The target was the bacterial toxin RelG.

Target sequence: MGYKVTWHETAVEDLRRLDEAGAREFVDKVDDHLSEDPLALGKPLKGIFRGLFRYRCGDYRVIYSIDRQEERLVVLTVGHGKEVYRKPG

Starting binder sequence: MSEEEYEKIVRNLAEREENLEFLFKNERFREIFQYYLEYFDNTDDDDAFARFAMVVLRALRVYVKTGDEKKALEAFFKNLEKFEKETFQ

The predicted pose of the binder on its target:
């Protein structure tokens, strides 16, 4: 039983900014694999971020939330290790 | 942080979940958030995680008090700088 994946506009913005050759494969992995069992495949965040989950595949990572009633996961942001914060130093 | 303080913080966030959206609208915040979540996952540094969470919480409280996203983001970035000095030197 799979969850429906909703890509929030902020996650779409991130994908456009990243514009990486591997982004399609990653999107497919979220849509086809993470969606199958997002509670087991993702890592729950703790503390004030409770309710959010993290999933990593290769250099890509997403933060998402889950609506169990609607069986929907909502992707909030996409990151890529090569374009990370360390650059602004 | 006491369990009572933690529970109060979590309840406050749960009641105002939409307050997190202004932070996620900011691209730089999303990059920093992704970076530090990966850092904490790799290092198991619970004290640094708690201090980072407090940086986010203080920004949220500025937003709740003022309704001003710019002031809240300023608070986030200022307190992030202090967090980084205290954590990494």
């Amino acid at each position: 039983m799979g969850y429906k994946v909703t890509w929030h506009e902020t996650a779409v913005e991130d994908l456009r900014r990243l514009d990486e050759a591997g982004a399609r494969e990653f999107v497919d992995k979220v849509d086809d694999h993470l969606s199958e069992d997002p509670l087991a495949l993702g890592k729950p965040l703790k503390g004030i971020f409770r309710g959010l989950f993290r999933y990593r595949c290769g250099d890509y990572r997403v933060i998402y939330s889950i609506d169990r009633q609607e069986e929907r996961l909502v992707v909030l942001t996409v990151g890529h290790g090569k374009e990370v914060y360390r650059k602004p130093g | 942080m006491s369990e009572e303080e933690y529970e109060k913080i979590v309840r406050n966030l749960a009641e105002r979940e939409e307050n997190l959206e202004f932070l996620f609208k900011n691209e730089r915040f999303r990059e920093i958030f992704q970076y530090y979540l990966e850092y904490f996952d790799n290092t198991d540094d619970d004290d640094a995680f708690a201090r980072f969470a407090m940086v986010v919480l203080r920004a949220l409280r500025v937003y709740v008090k003022t309704g001003d996203e710019k002031k809240a983001l300023e608070a986030f970035f200022k307190n992030l700088e202090k967090f980084e000095k205290e954590t990494f030197q």

All structures and changes in binding described here were computed, not measured.

## Variant 1: K25P, F52I

Binder K25, in helix 2, grazed target T10, and binder F52, in helix 4, rested against target F49. With K25P and F52I, the binder was predicted to hold the target far less firmly, and the starting sequence remained the working design. No reliable complex emerged. Proline may have distorted the helix, or isoleucine may have been a poor replacement for an aromatic ring.

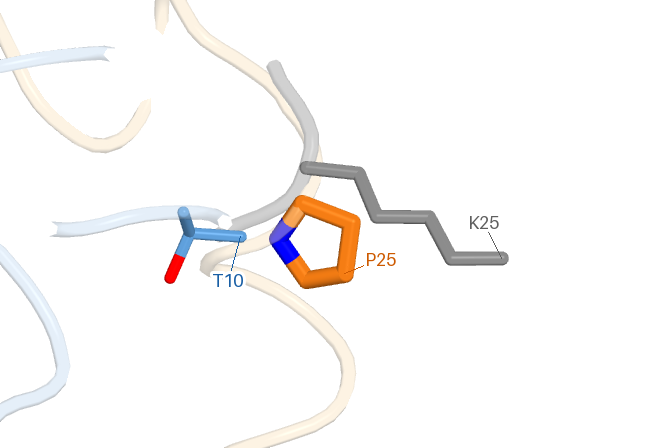
K25P near target T10, with the old side chain gray, the new one orange and target residues blue. The close-ups each come from a single predicted structure, whose polar contacts are dashed; a bond that most other predictions lack is treated as absent in the text.

## Variant 2: R28M, F33P

In helix 3, binder R28 touched target P88, while binder F33 lay among target L45, F49 and I63. Modeling suggested that, upon R28M and F33P, the binder lost much of its affinity, and both were discarded. The variant could not be placed with confidence. Proline, which lacks a backbone NH and the bulk to cover a hydrophobic patch, was the likelier cause, though it was not tested alone.

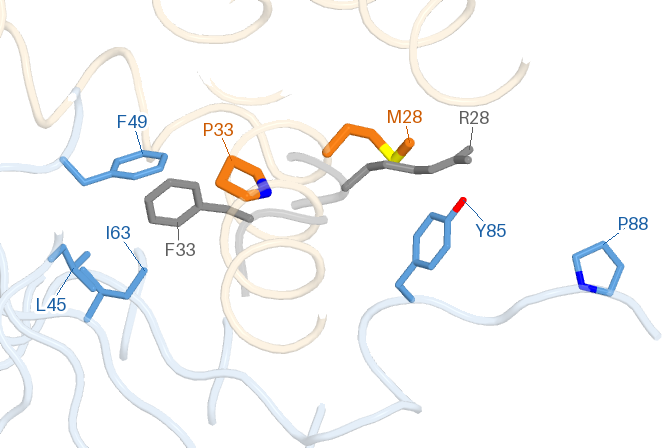
F33P and R28M with target L45, F49, I63, Y85 and P88.

## Variant 3: E17R, I32A

Neither binder E17 in helix 2 nor I32 in helix 3 had a stable target contact. Due to E17R and I32A, the predicted interaction was reinforced, and both entered the working design. Binder R17 lay along target L52 and L76 and hydrogen-bonded to target S65, while binder A32 met target Y85. Arginine's reach and alanine's small size could each have improved the fit.

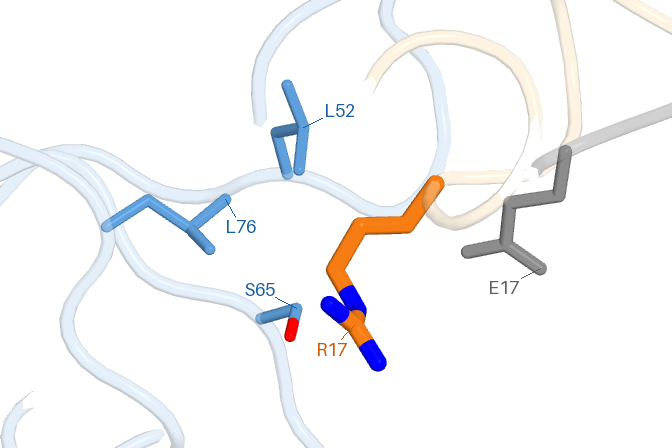
E17R with target L52, S65 and L76, the old binder laid onto the new pose.

## Variant 4: V56M, L80W

Binder V56, in helix 4, sat against target I48 and F49, and binder L80, in helix 5, brushed target Y85. With V56M and L80W, the modeled binder held the target less firmly, so neither was kept. Methionine retained valine's partners, but tryptophan found no lasting one. Elsewhere, contacts with target L45, K46 and Y85 were lost, suggesting that the added bulk shifted the interface.

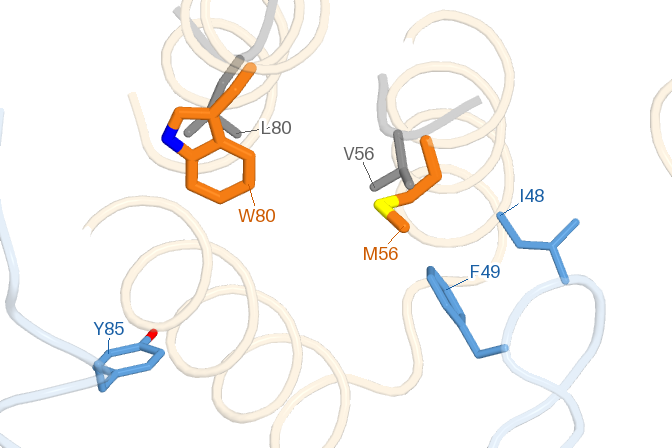
V56M and L80W with target I48, F49 and Y85.

## Variant 5: A14L, E38H

Binder A14, in helix 1, touched target I48, and binder E38, in helix 3, formed salt bridges with target R54, R56 and R61. Modeling suggested that, upon A14L and E38H, the binder lost affinity, and the pair was dropped. Leucine only skimmed target I48. Histidine still leaned on target R61 but made no salt bridges, and a mostly neutral ring probably suited this arginine cluster less than a carboxylate.

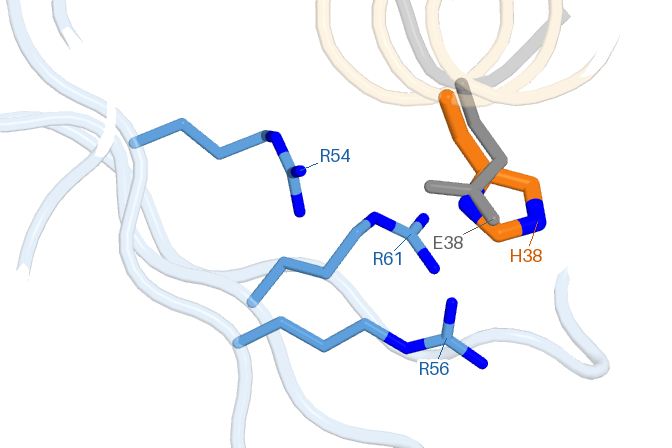
E38H with target R54, R56 and R61.

## Variant 6: F49D, F52E

In helix 4, binder F49 contacted target K46 and the target's own F49, which binder F52 also touched. Due to F49D and F52E, the computed interaction was severely undermined, and the working design stood. No dependable pose was found. Replacing neighboring rings with acids likely removed hydrophobic packing and put charge where burial was costly.

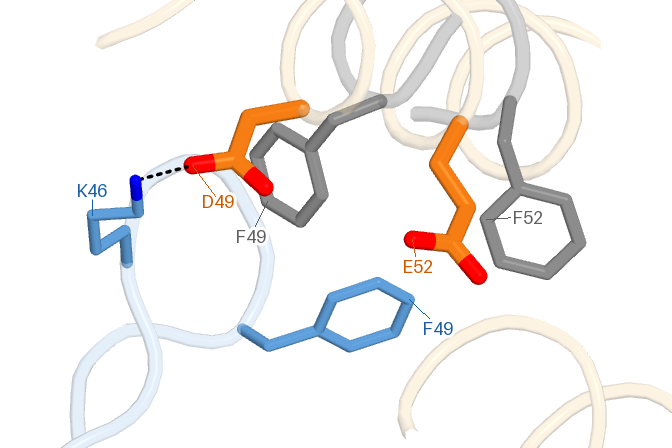
Binder F49D and F52E with target K46 and F49.

## Variant 7: E27Y, Y36M

In helix 3, binder E27 made a salt bridge with target R17, and binder Y36 rested on target Y85. With E27Y and Y36M, the binder was expected to hold the target much less firmly, and both were set aside. Its position was too uncertain for contacts to explain the result. Loss of the charge pair or of the aromatic contact could have contributed.

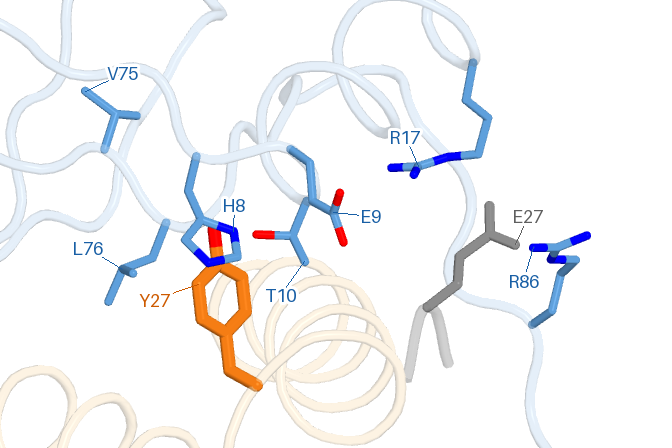
E27Y with target residues including T10, R17 and L76, the variant laid onto the earlier design's pose.

## Variant 8: Q34E, F49L

Binder Q34, in helix 3, hydrogen-bonded to the backbone of target T77 and touched target G79; binder F49 lay against target K46 and F49. Modeling suggested that, upon Q34E and F49L, affinity fell sharply, so neither was adopted. No trustworthy pose remained. Glutamate lacks glutamine's hydrogen-bond donor, and leucine covers less surface than phenylalanine, so either might have been responsible.

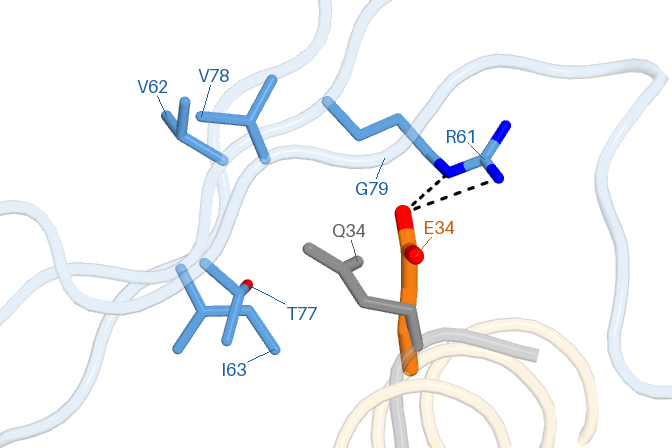
Q34E with target R61, V62, I63, T77, V78 and G79.

## Variant 9: F24E, E31D

Binder F24, in helix 2, covered target L52 and T77. Binder E31, in helix 3, paired with target R17 but lay near the like-charged target E83. Due to F24E and E31D, the predicted interaction was greatly weakened, and both were discarded. The complex could not be modeled reliably. A charge facing hydrophobic target L52 was a plausible cause, although the shorter acid at position 31 could also have mattered.

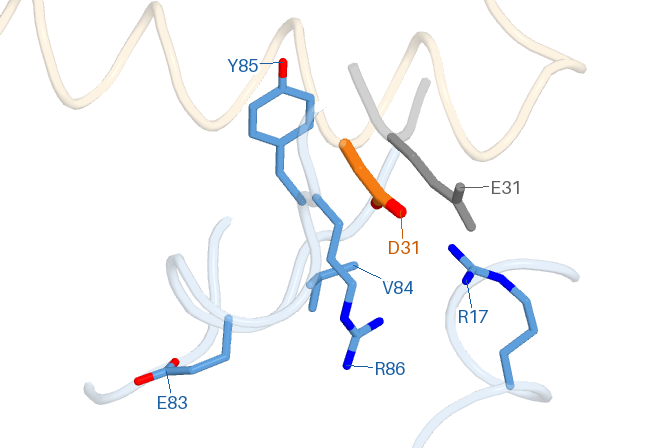
E31D with target R17, E83, V84, Y85 and R86.

## Variant 10: R17S, D46I

Binder R17 reached target L52, S65 and L76, while binder D46, in helix 4, formed a salt bridge with target K46. With R17S and D46I, the binder held the target less firmly in the prediction, and the working design was unchanged. Serine only grazed target R50, and isoleucine had no steady partner. The cost probably reflected arginine's lost packing and hydrogen bond, the missing salt bridge, or both.

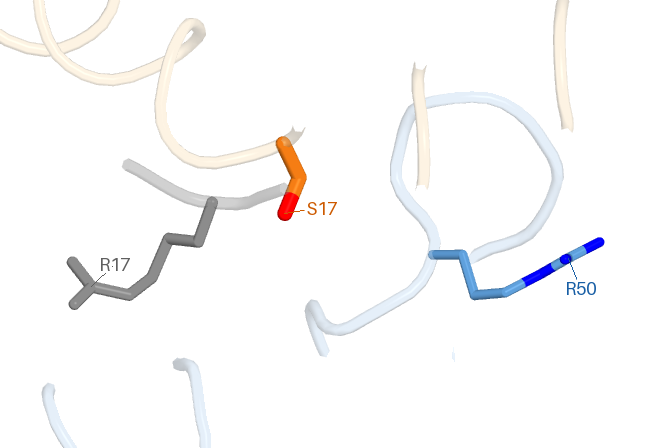
Binder R17S with target R50, the old binder laid onto the new pose.

## Variant 11: E31K, L37M

Binder E31 paired with target R17 close to target E83. Binder L37, also in helix 3, touched target L45 and made a backbone hydrogen bond with target R54. Modeling suggested that, upon E31K and L37M, the binder gained affinity, and both were carried forward. Lysine lay against target E83 and R17, despite sharing the latter's charge, and methionine spanned target L45 and F49. Relief of acid repulsion, fuller hydrophobic coverage, or both may have outweighed the lost salt bridge.

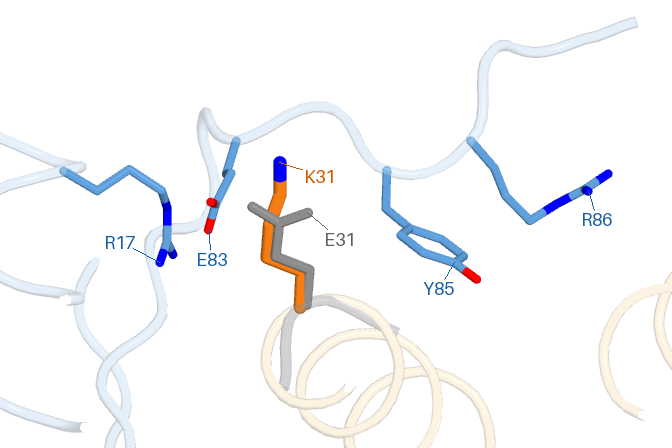
E31K with target R17, E83, Y85 and R86.

## Variant 12: K25R, A53E

Binder K25 brushed target T10 and E13, and binder A53, in helix 4, touched target I48. Due to K25R and A53E, the modeled interaction was reinforced, and both joined the working design. Arginine made only glancing contact with target E9, T10 and E13. Glutamate kept the packing against target I48 and added a hydrogen bond to its backbone, which may have anchored that loop, although the substitutions were not separated.

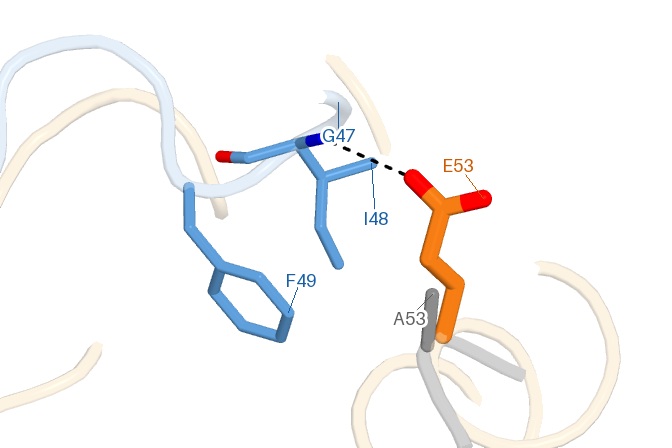
A53E with target G47, I48 and F49.

## Variant 13: F24L, F88K

Binder F24 now rested on target L76, and binder F88, in helix 5, on target R86. With F24L and F88K, the binder was predicted to hold the target about as firmly, and neither was kept. Leucine lightly touched target T10 and L76, while lysine made no stable contact. Neither ring seemed essential, and leucine perhaps preserved a hydrophobic character at position 24 that glutamate had not.

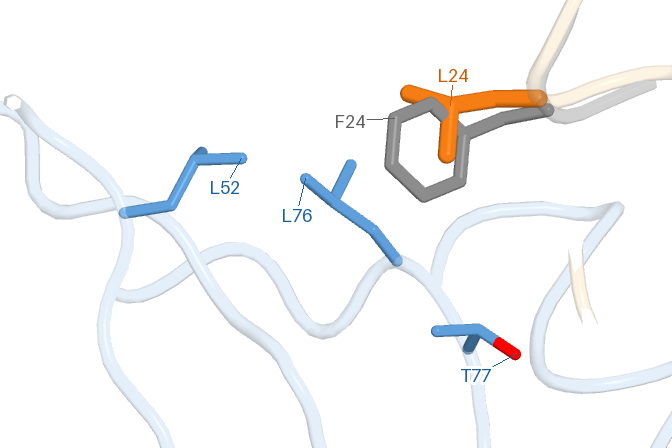
F24L with target L52, L76 and T77.

## Variant 14: V10A, E15G

In helix 1, binder V10 had no persistent target contact, and binder E15 formed a salt bridge with target R50. Modeling suggested that, upon V10A and E15G, the binder roughly retained its affinity, and the working design stood. Alanine likewise found no partner, and glycine just skimmed target I48. The lost salt bridge was probably worth little, as is common for charge pairs exposed to water.

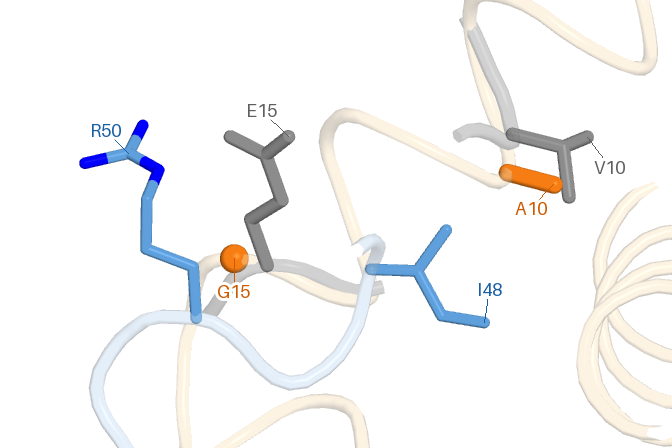
E15G and V10A with target I48 and R50.

## Variant 15: R30V, L80W

Binder R30, in helix 3, formed salt bridges with target E13 and D14 and lay against target T10 and T77; binder L80 grazed target Y85. Due to R30V and L80W, the predicted interaction was badly undermined, and both were dropped. Valine reached only target T77, and tryptophan again lacked a steady partner. Since L80W had accompanied a smaller loss in variant 4, the missing salt bridges were the likelier cause, though the backgrounds differed.

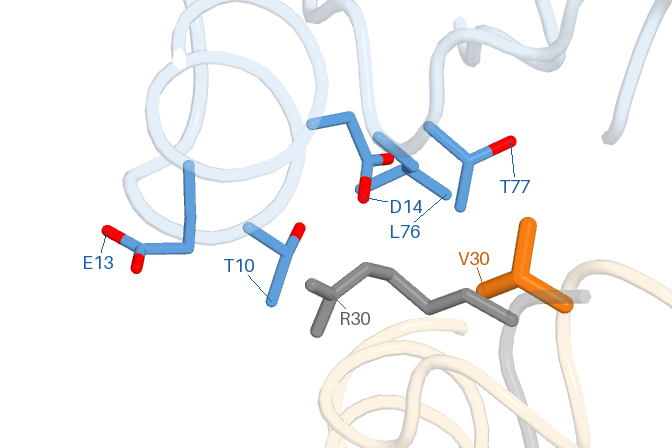
R30V with target T10, E13, D14, L76 and T77.

## Variant 16: E38D, D41E

In helix 3, binder E38 made salt bridges with target R56 and R61, and binder D41 with target K43 and R54. With E38D and D41E, the modeled binder held the target about as firmly, and the swap was not adopted. Binder D38 paired with target R54 and R61, while binder E41 kept its predecessor's salt bridges. These flexible basic partners apparently accommodated either length of acid.

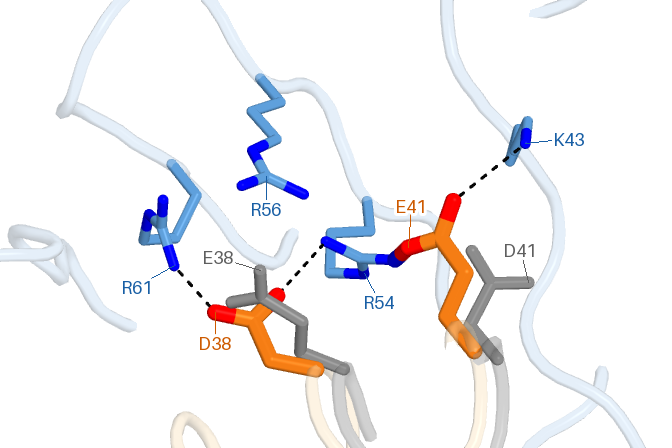
D41E and E38D with target K43, R54, R56 and R61.

## Variant 17: Y35Q, E53Q

Binder Y35, in helix 3, lay against target Y85 and R86, and binder E53 touched target I48 and hydrogen-bonded to its backbone. Modeling suggested that, upon Y35Q and E53Q, affinity was essentially retained, leaving the working design in place. Binder Q35 hydrogen-bonded to the backbone of target Y85 and R86, possibly offsetting the lost ring. Binder Q53 reproduced glutamate's contacts, suggesting that charge was unnecessary there.

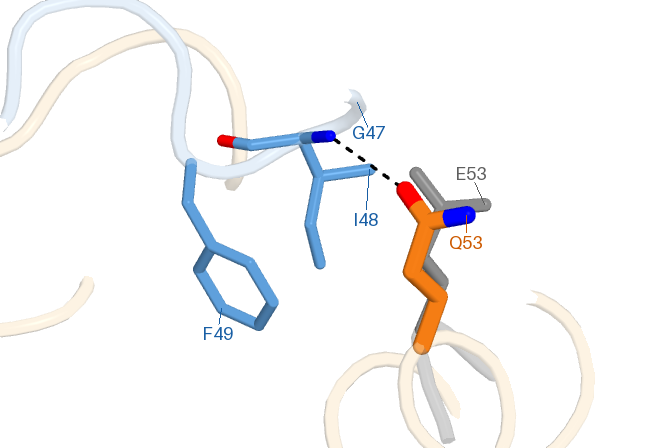
E53Q with target G47, I48 and F49.

## Variant 18: M37L, F49M

Binder M37 covered target L45, F49 and I63, while binder F49 lay along target K46, G47 and F49. Due to M37L and F49M, the computed interaction was undermined, and neither was kept. Leucine reached only target L45, and the new methionine only target F49. Thinner packing at either position could have explained the loss.

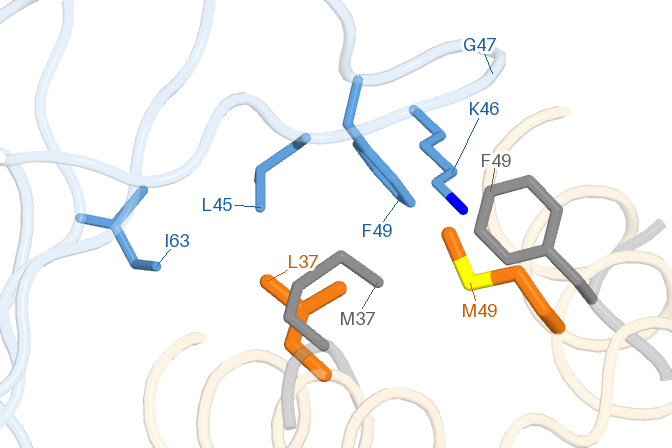
Binder M37L and F49M with target L45, K46, G47, F49 and I63.

## Final design

The best design was variant 12, carrying E17R, K25R, E31K, I32A, L37M and A53E. It was predicted to bind far better than the start, with a confidently modeled interface.

Final binder sequence: MSEEEYEKIVRNLAERRENLEFLFRNERFRKAFQYYMEYFDNTDDDDAFARFEMVVLRALRVYVKTGDEKKALEAFFKNLEKFEKETFQ

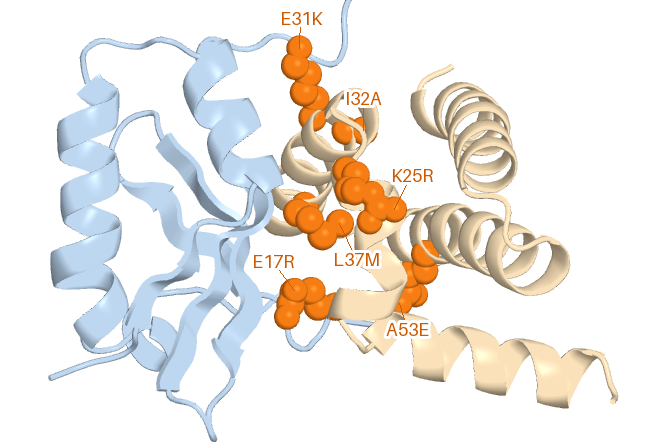
The whole final complex, with the target pale blue, the binder pale orange and side chains that differ from the start as orange spheres.

## What the predictions favored

Substitutions came in pairs, so preferences at single positions remained inferences. The predictions favored broad hydrophobic coverage of target L45, I48, F49 and I63, supplied from helices 3 and 4 by binder F33, M37, F49, F52 and V56. Around this patch they favored matched charges: arginine at binder position 30 for target E13 and D14, and acids of either length at binder positions 38 and 41 for target K43, R54, R56 and R61.

The better models also had hydrogen bonds from binder R17 to target S65, and from binder Q34 and a glutamate or glutamine at 53 to the target backbone. Binder K31 and a small A32 accompanied predicted gains near target E83 and Y85, while binder positions 10, 15, 35 and 88 tolerated the changes tried.

The predictions argued against prolines in the interface helices, acids replacing the hydrophobic residues at binder positions 24, 49 and 52, smaller side chains on the central patch, added bulk at binder positions 56 and 80 together, and loss of charge at binder position 30 or 38.